The target is an addiction module antidote protein from Gammaproteobacteria.

Target sequence: MQSPEEVASYLNEALEDGDEALLLVALRRVAKNYPGGIRGLSNDLEMNRSSLNNALAPGGNPTIKTLRKIVDQLGYEIQLVPKQRNDHAEIT

Starting binder sequence: PSKEEEKEEAVKKLKEIIEKIPNEELKNRAKKLLEEFIKLAKKHSDSDIILEAIADYLSDLEDADEEEMREILSNIEKLLEELKKKQ

Predicted starting complex, target first:
């Protein structure tokens, strides 16, 4: 069982690598540990269980709205961090 | 219990779930995928999130109907392919 920090790090690495299937795999693992499992999560999201399963399947392609709802319910949030093109831009 | 003992108990439970599958084609397909999962799990001595996801899908067969089983098995196959790409 991975800590929340380890889960977040893994999710962020998947996003950086452009590996969306791995991201969904990781989210499904987190969802299985949610109180009541996938069924409990789907009930709390007010989603059909099949819709949630399809969204988190290896070939899933959830909408951004759906992904955000799932991530928020699981206890995470999505943040965009600006990339520094040459790492010389930060002058205070 | 040791990490190897935990893996053996998990595999035993998965075998019990698969043996209860009424449809022989689906049962045989699940058995083949479990065998492949076991082989790959030996190569990855630490917990791997893809391996753990495959185990979760195999467990889900217990409460699945035939249509759900076909989807579950298809997803396991995709995850096994993903794992092989990382070798």
């Amino acid at each position: 069982m991975q800590s929340p920090e380890e889960v977040a790090s893994y999710l962020n690495e998947a996003l950086e690598d452009g590996d969306e299937a791995l991201l969904l795999v990781a989210l499904r693992r987190v969802a299985k540990n949610y109180p009541g499992g996938i069924r409990g999560l789907s009930n709390d999201l007010e989603m059909n269980r099949s819709s949630l399963n399809n969204a988190l399947a290896p070939g899933g392609n959830p909408t951004i709205k759906t992904l955000r709802k799932i991530v928020d319910q699981l206890g995470y949030e999505i943040q965009l961090v600006p990339k520094q093109r040459n790492d010389h831009a930060e002058i205070t | 219990p040791s990490k190897e003992e935990e893996k053996e108990e998990a595999v035993k439970k998965l075998k019990e779930i698969i043996e209860k599958i009424p449809n022989e084609e689906l049962k045989n397909r699940a058995k083949k995928l479990l065998e492949e999962f076991i082989k790959l799990a030996k190569k990855h001595s630490d917990s791997d999130i893809i391996l753990e996801a495959i185990a979760d899908y195999l467990s889900d067969l217990e409460d699945a109907d035939e249509e759900e089983m076909r989807e579950i098995l298809s997803n396991i196959e995709k995850l096994l392919e993903e794992l092989k790409k990382k070798q």

Every structure and every change in binding described here is predicted, not measured.

The first design carries Ala53Thr, in helix 3 of the binder, which in terms of predicted binding makes it inferior to the starting sequence. Ala53 only grazes the target's Val25 and Arg29, and with threonine the binder cannot be placed reliably on the target. There are no new contacts to interpret, though a larger, β-branched side chain may fit poorly in this part of the helix. The starting sequence remains the running best.

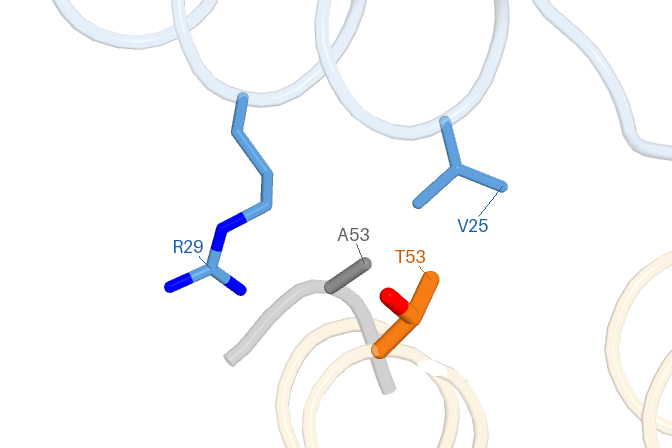
Ala53Thr beside the target's Val25 and Arg29, with the old side chain in gray, the new one in orange and target residues in blue. These views use one predicted model apiece and draw its polar contacts as dashes; the discussion ignores those that don't recur across predictions.

Glu82Lys, in the binder's helix 4, is predicted to be a large improvement. The glutamate has no lasting contact with the target, whereas the lysine forms a salt bridge with Asp19 in a target loop and rests against nearby Ala21. The binder's Leu79 also gains contact with the target's Val25. Reversing the charge probably turns an unfavorable neighbor of Asp19 into a partner. This design becomes the running best.

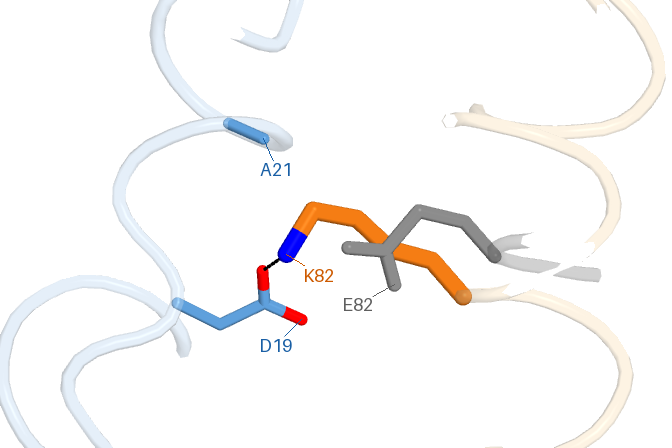
Glu82Lys with the target's Asp19 and Ala21.

The next design models Lys86Ala, one turn farther along helix 4, and appears to leave binding essentially unaffected. Neither lysine nor alanine holds a contact with the target, so shortening the side chain seems to remove little of value. The edit is not kept.

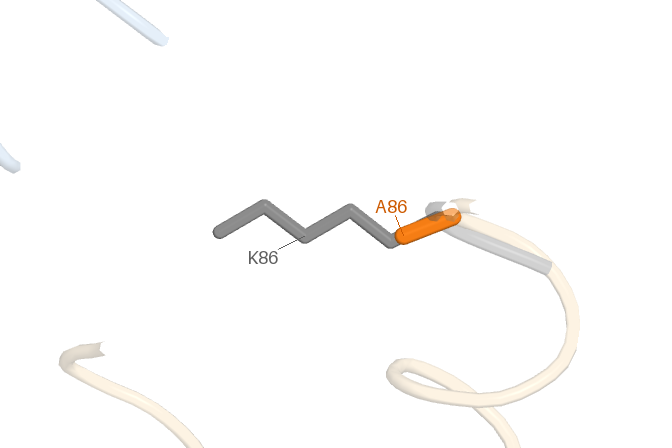
Lys86Ala, with the old binder laid onto the new pose and no target residue close enough to draw.

For Tyr57Glu, in helix 3, the computed verdict is much worsened binding. The tyrosine lies against the target's Arg28 and Pro58. Glutamate trades this packing for salt bridges to Arg28 and Lys32, while the binder's Asp60 loses its own bridge to Arg28 and its Asp56 loses contact with Lys32. The new carboxylate may simply compete for partners already served, at the cost of a broad aromatic surface. Tyr57 stays.

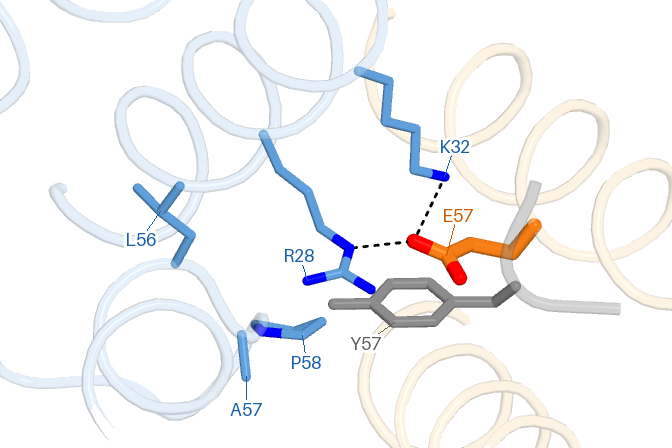
Tyr57Glu among the target's Arg28, Lys32, Leu56, Ala57 and Pro58.

The complex formed by the target and the binder bearing Lys86Arg is predicted to be tighter than with the running best. Where lysine finds no steady partner, arginine makes a salt bridge from the end of helix 4 to the target's Asp17. Its longer reach and broad guanidinium group plausibly allow a pairing that neither lysine nor alanine achieves. The edit is carried forward alongside Glu82Lys.

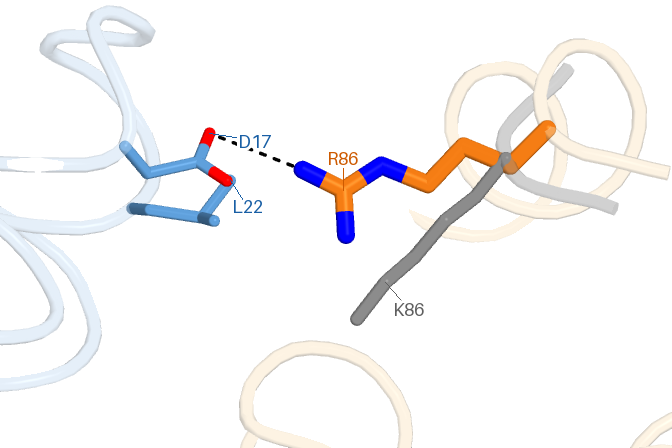
Lys86Arg with the target's Asp17 and Leu22, the old binder laid onto the new pose.

In terms of modeled binding, Ile49His in helix 3 makes the binder inferior to the running best. Isoleucine sits against Tyr10 and Ala14 on a target helix, and histidine keeps these neighbors while also reaching Glu13. The wider contact brings no benefit, perhaps because a flat, polar ring suits this largely nonpolar patch less well than a branched hydrocarbon does. The edit is dropped.

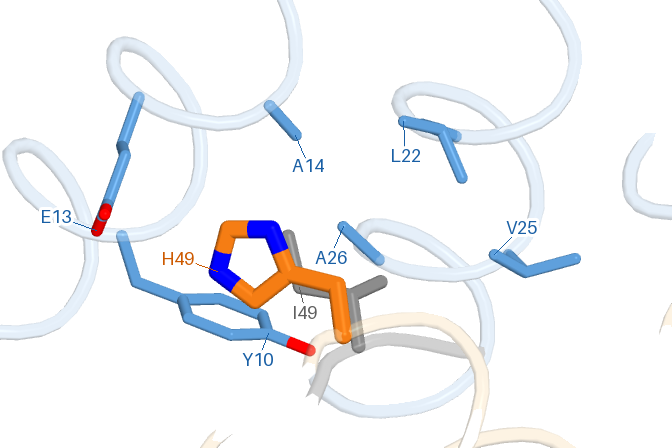
Ile49His with the target's Tyr10, Glu13, Ala14, Leu22, Val25 and Ala26.

Glu71Lys, in helix 4, is expected to be an improvement. The glutamate merely brushes the target's Asn54, while the lysine makes a hydrogen bond to the target's Ser50. A long, flexible side chain ending in a donor can reach a serine hydroxyl, which may account for the gain, although the change of charge could also contribute. The running best now includes Lys71.

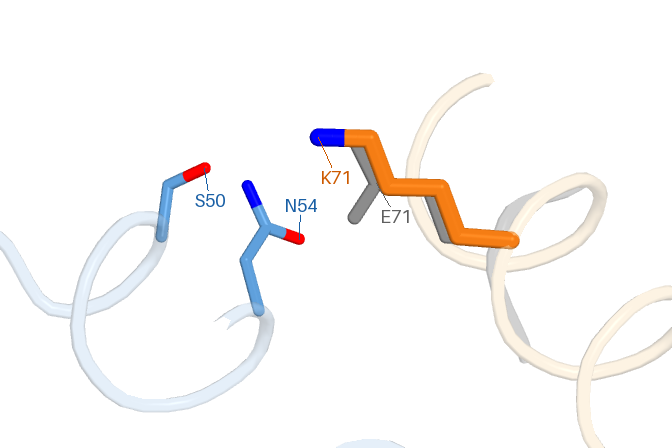
Glu71Lys with the target's Ser50 and Asn54.

Ile49His is modeled again, now in the binder carrying Lys71, and it appears to impair binding severely. As before, histidine adds the target's Glu13 to isoleucine's contacts with Tyr10 and Ala14, and this time it also hydrogen-bonds to the backbone of Tyr10. Elsewhere, the binder's Asp56 loses contact with the target's Lys32. The hydrogen bond apparently does not repay the cost of putting a polar ring in place of isoleucine, and the running best is unchanged.

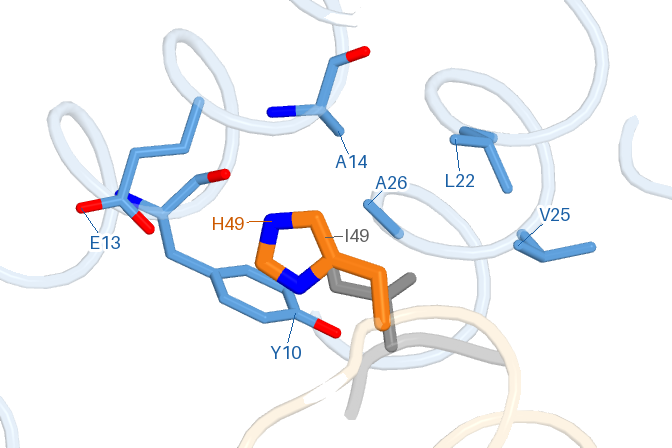
Ile49His in the Lys71 binder, with the target's Tyr10, Glu13, Ala14, Leu22, Val25 and Ala26.

The predicted verdict on Glu24Pro, in the binder's helix 2, is that binding holds steady. Neither residue engages the target. Proline often disturbs a helix, but any such effect here does not show in the outcome. The edit is not adopted.

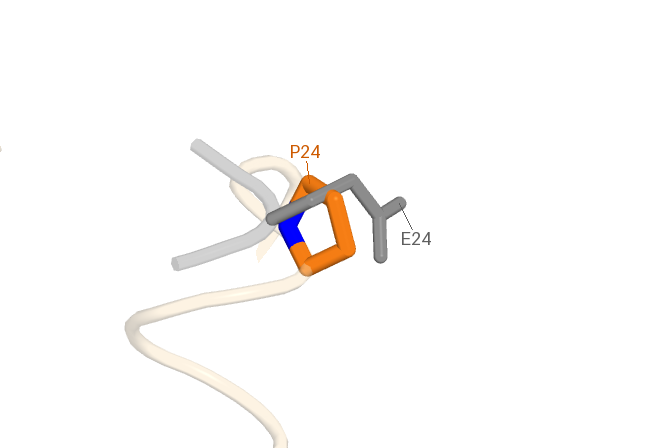
Glu24Pro, with no target residue near enough to be drawn.

With Glu66Asp in helix 4, the modeled complex is likely no tighter or looser than with the running best. The edit keeps the negative charge and shortens a side chain that has no stable target contact in either form. Glu66 is retained.

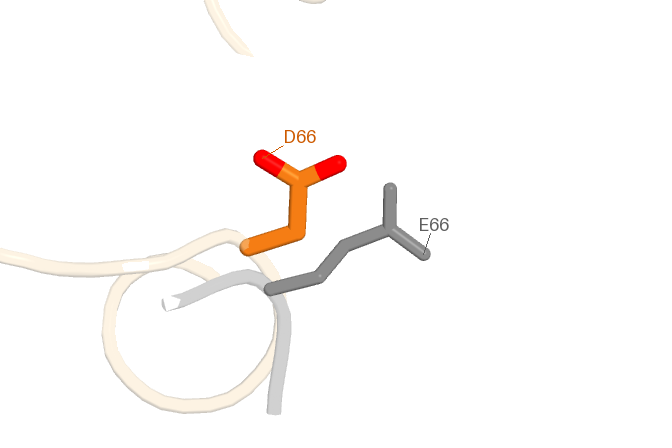
Glu66Asp, with no target residue within drawing range.

In terms of predicted binding, Asp48Lys in helix 3 makes the binder superior to the running best. Neither aspartate nor lysine makes a steady contact with the target, so direct contacts do not explain the gain. However, the binder's Ile49 now also meets the target's Glu13 and Leu22, and its Lys82 packs against its salt-bridge partner Asp19. The charge reversal may help the binder settle near this acidic stretch of the target. The edit joins the running best.

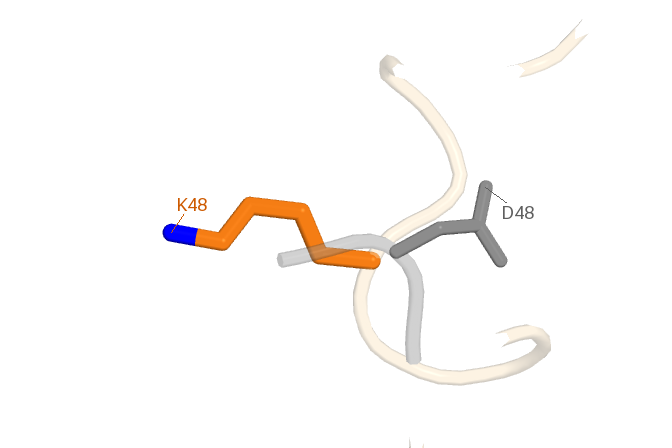
Asp48Lys, with no target residue close enough to appear.

Lys78Ile, in helix 4, is computed to be a wash. Lysine and isoleucine both lean on Pro58 in a target loop, which suggests that the contact needs only some hydrocarbon surface, and that the stem of lysine supplies enough. Lys78 stays.

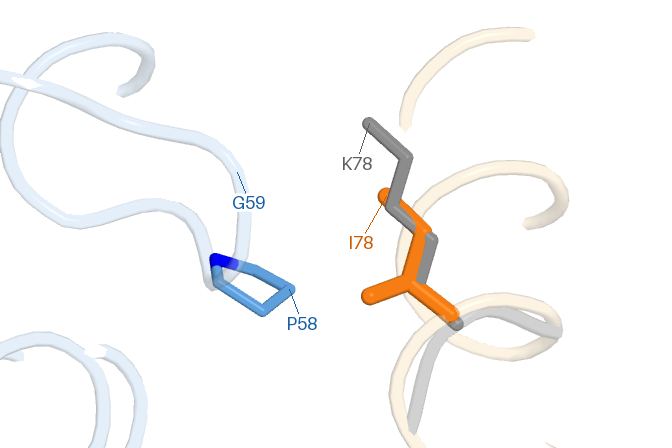
Lys78Ile beside the target's Pro58 and Gly59.

Asn75Ile, one turn earlier in the same helix, is modeled as impairing binding. Isoleucine touches the target's Pro58 as asparagine does, but the binder's Lys78 loses its contact with that proline, even as its Tyr57 gains a hydrogen bond to the target's Arg28. The branched side chain may disturb the way its neighbors share the loop. The edit is set aside.

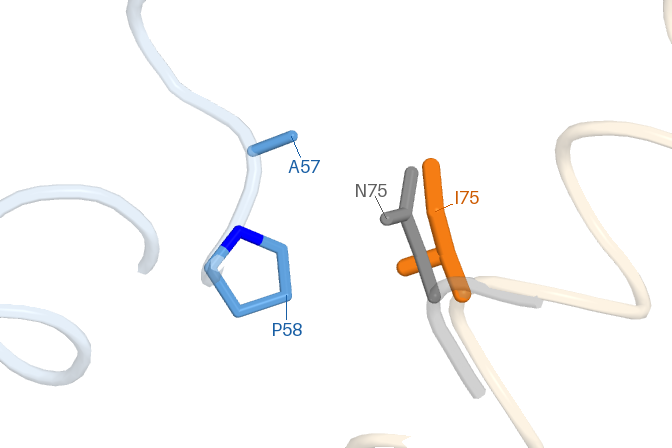
Asn75Ile beside the target's Ala57 and Pro58.

For Ile49Trp in the binder, the verdict is a sharp decline in predicted binding. Tryptophan preserves isoleucine's contacts with the target's Tyr10, Glu13 and Ala14 but gives up Leu22, and the binder's Glu52 loses its hydrogen bond to Tyr10. A gained contact between the binder's Leu79 and the target's Val25 does not compensate. Taken with histidine, this suggests that shape matters as well as polarity, since neither rigid ring can stand in for the compact aliphatic group. Ile49 remains.

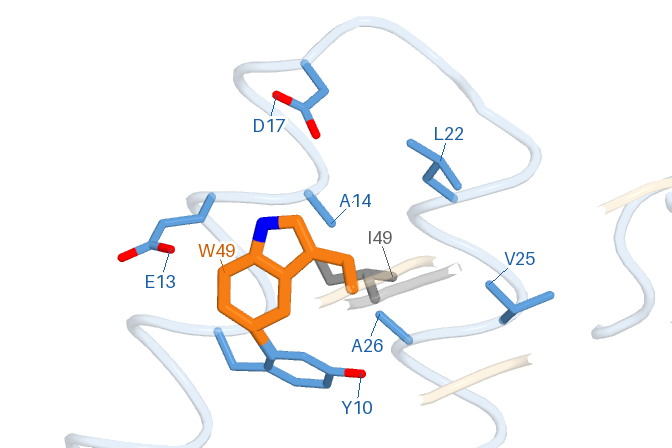
Ile49Trp among target residues including Tyr10, Glu13, Ala14 and Leu22.

The complex with the binder bearing Tyr57Pro is predicted to be far looser than with the running best. Tyrosine rests on the target's Arg28 and Pro58, while the proline design yields no dependable arrangement of the two proteins. Loss of the aromatic ring is a likely cause, perhaps compounded by distortion of helix 3, because proline lacks the backbone NH needed for a helical hydrogen bond. The edit is discarded.

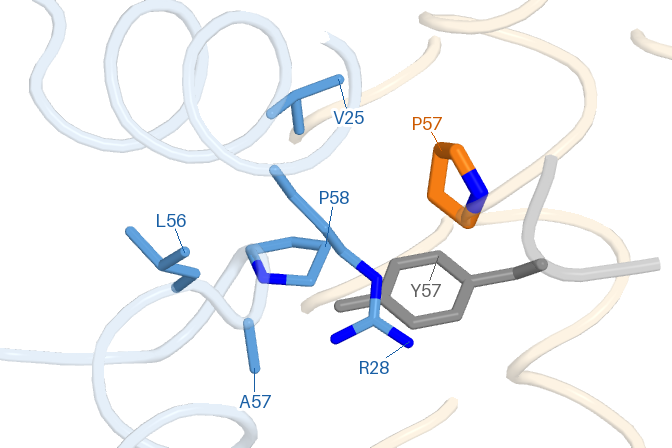
Tyr57Pro with the target's Val25, Arg28, Leu56, Ala57 and Pro58.

In terms of computed binding, Ala53Leu makes the binder markedly inferior to the running best. In the running best, Ala53 sits against the target's Val25, and leucine extends this contact to Leu22 and Ala26. Its neighbors in helix 3 change partners as well. Asp56 gains salt bridges to the target's Arg28 and Lys32 and packing against Arg29, but Ile49 loses the target's Leu22, and Glu52 loses both its hydrogen bond to Tyr10 and its packing against Arg29. As with threonine, the likely lesson is that the site has little room beyond a methyl group. Ala53 is kept.

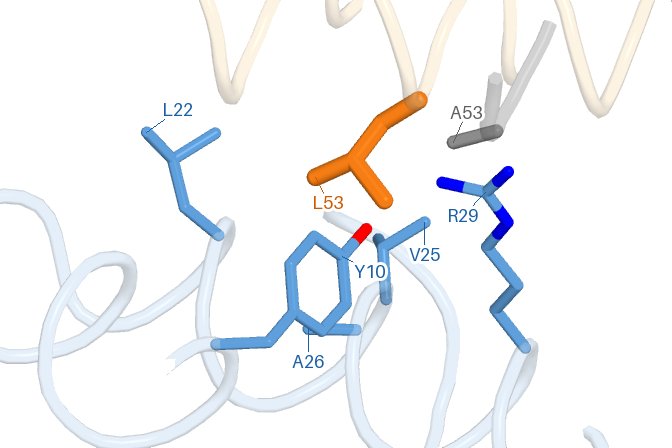
Ala53Leu with the target's Tyr10, Leu22, Val25, Ala26 and Arg29.

Tyr57Met is predicted to be a major setback. Methionine keeps tyrosine's contact with the target's Pro58 but not with Arg28. The binder's Glu52 loses its hydrogen bond to Tyr10 and its Lys78 leaves Pro58, although its Asp56 gains a salt bridge to Lys32 and its Leu79 reaches Val25. Hydrophobic character alone thus seems insufficient: like glutamate and proline, methionine lacks a flat aromatic face to span arginine and proline together. The edit is not carried forward.

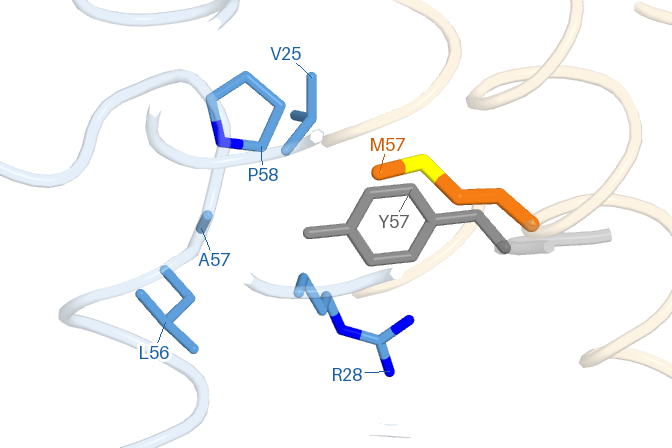
Tyr57Met with the target's Val25, Arg28, Leu56, Ala57 and Pro58.

The best design overall combines Asp48Lys, Glu71Lys, Glu82Lys and Lys86Arg. It is predicted to bind far better than the starting binder, and its interface is modeled with confidence.

Final binder sequence: PSKEEEKEEAVKKLKEIIEKIPNEELKNRAKKLLEEFIKLAKKHSDSKIILEAIADYLSDLEDADEEEMRKILSNIEKLLEKLKKRQ

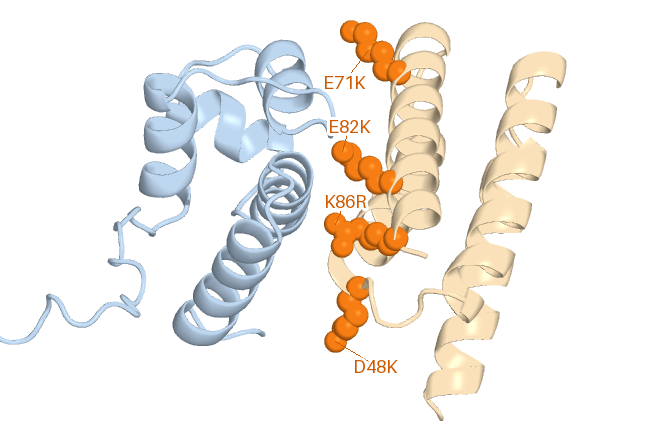
The whole final complex, with the target in pale blue, the binder in pale orange and the side chains that differ from the start as orange spheres.

The predictions favor a binder that presents helices 3 and 4 to this target, with closely fitted packing and matching charges around it. On helix 3, they favor a compact aliphatic isoleucine at position 49 against the target's Tyr10, Glu13, Ala14 and Leu22, a small alanine at 53 against Val25, and an aromatic tyrosine at 57 across Arg28 and Pro58. The binder's Ile50 adds contact with Leu22. On helix 4, Asn75, Lys78 and Leu79 gather around the target's Pro58, where isoleucine is tolerated at 78 but disfavored at 75.

The favored charge depends on the region. The binder's acidic Glu52, Asp56 and Asp60, which no edit tests, pair with the target's basic cluster of Arg28, Arg29 and Lys32. Near the target's acidic residues, the predictions favor lysine at binder position 82 for Asp19 and arginine at 86 for Asp17. Lysine is also preferred at 48 and 71, although neither holds a steady target contact in the final model. The changes to avoid are histidine or tryptophan at 49, added bulk at 53 and loss of the aromatic ring at 57, even when the replacement brings new contacts of its own.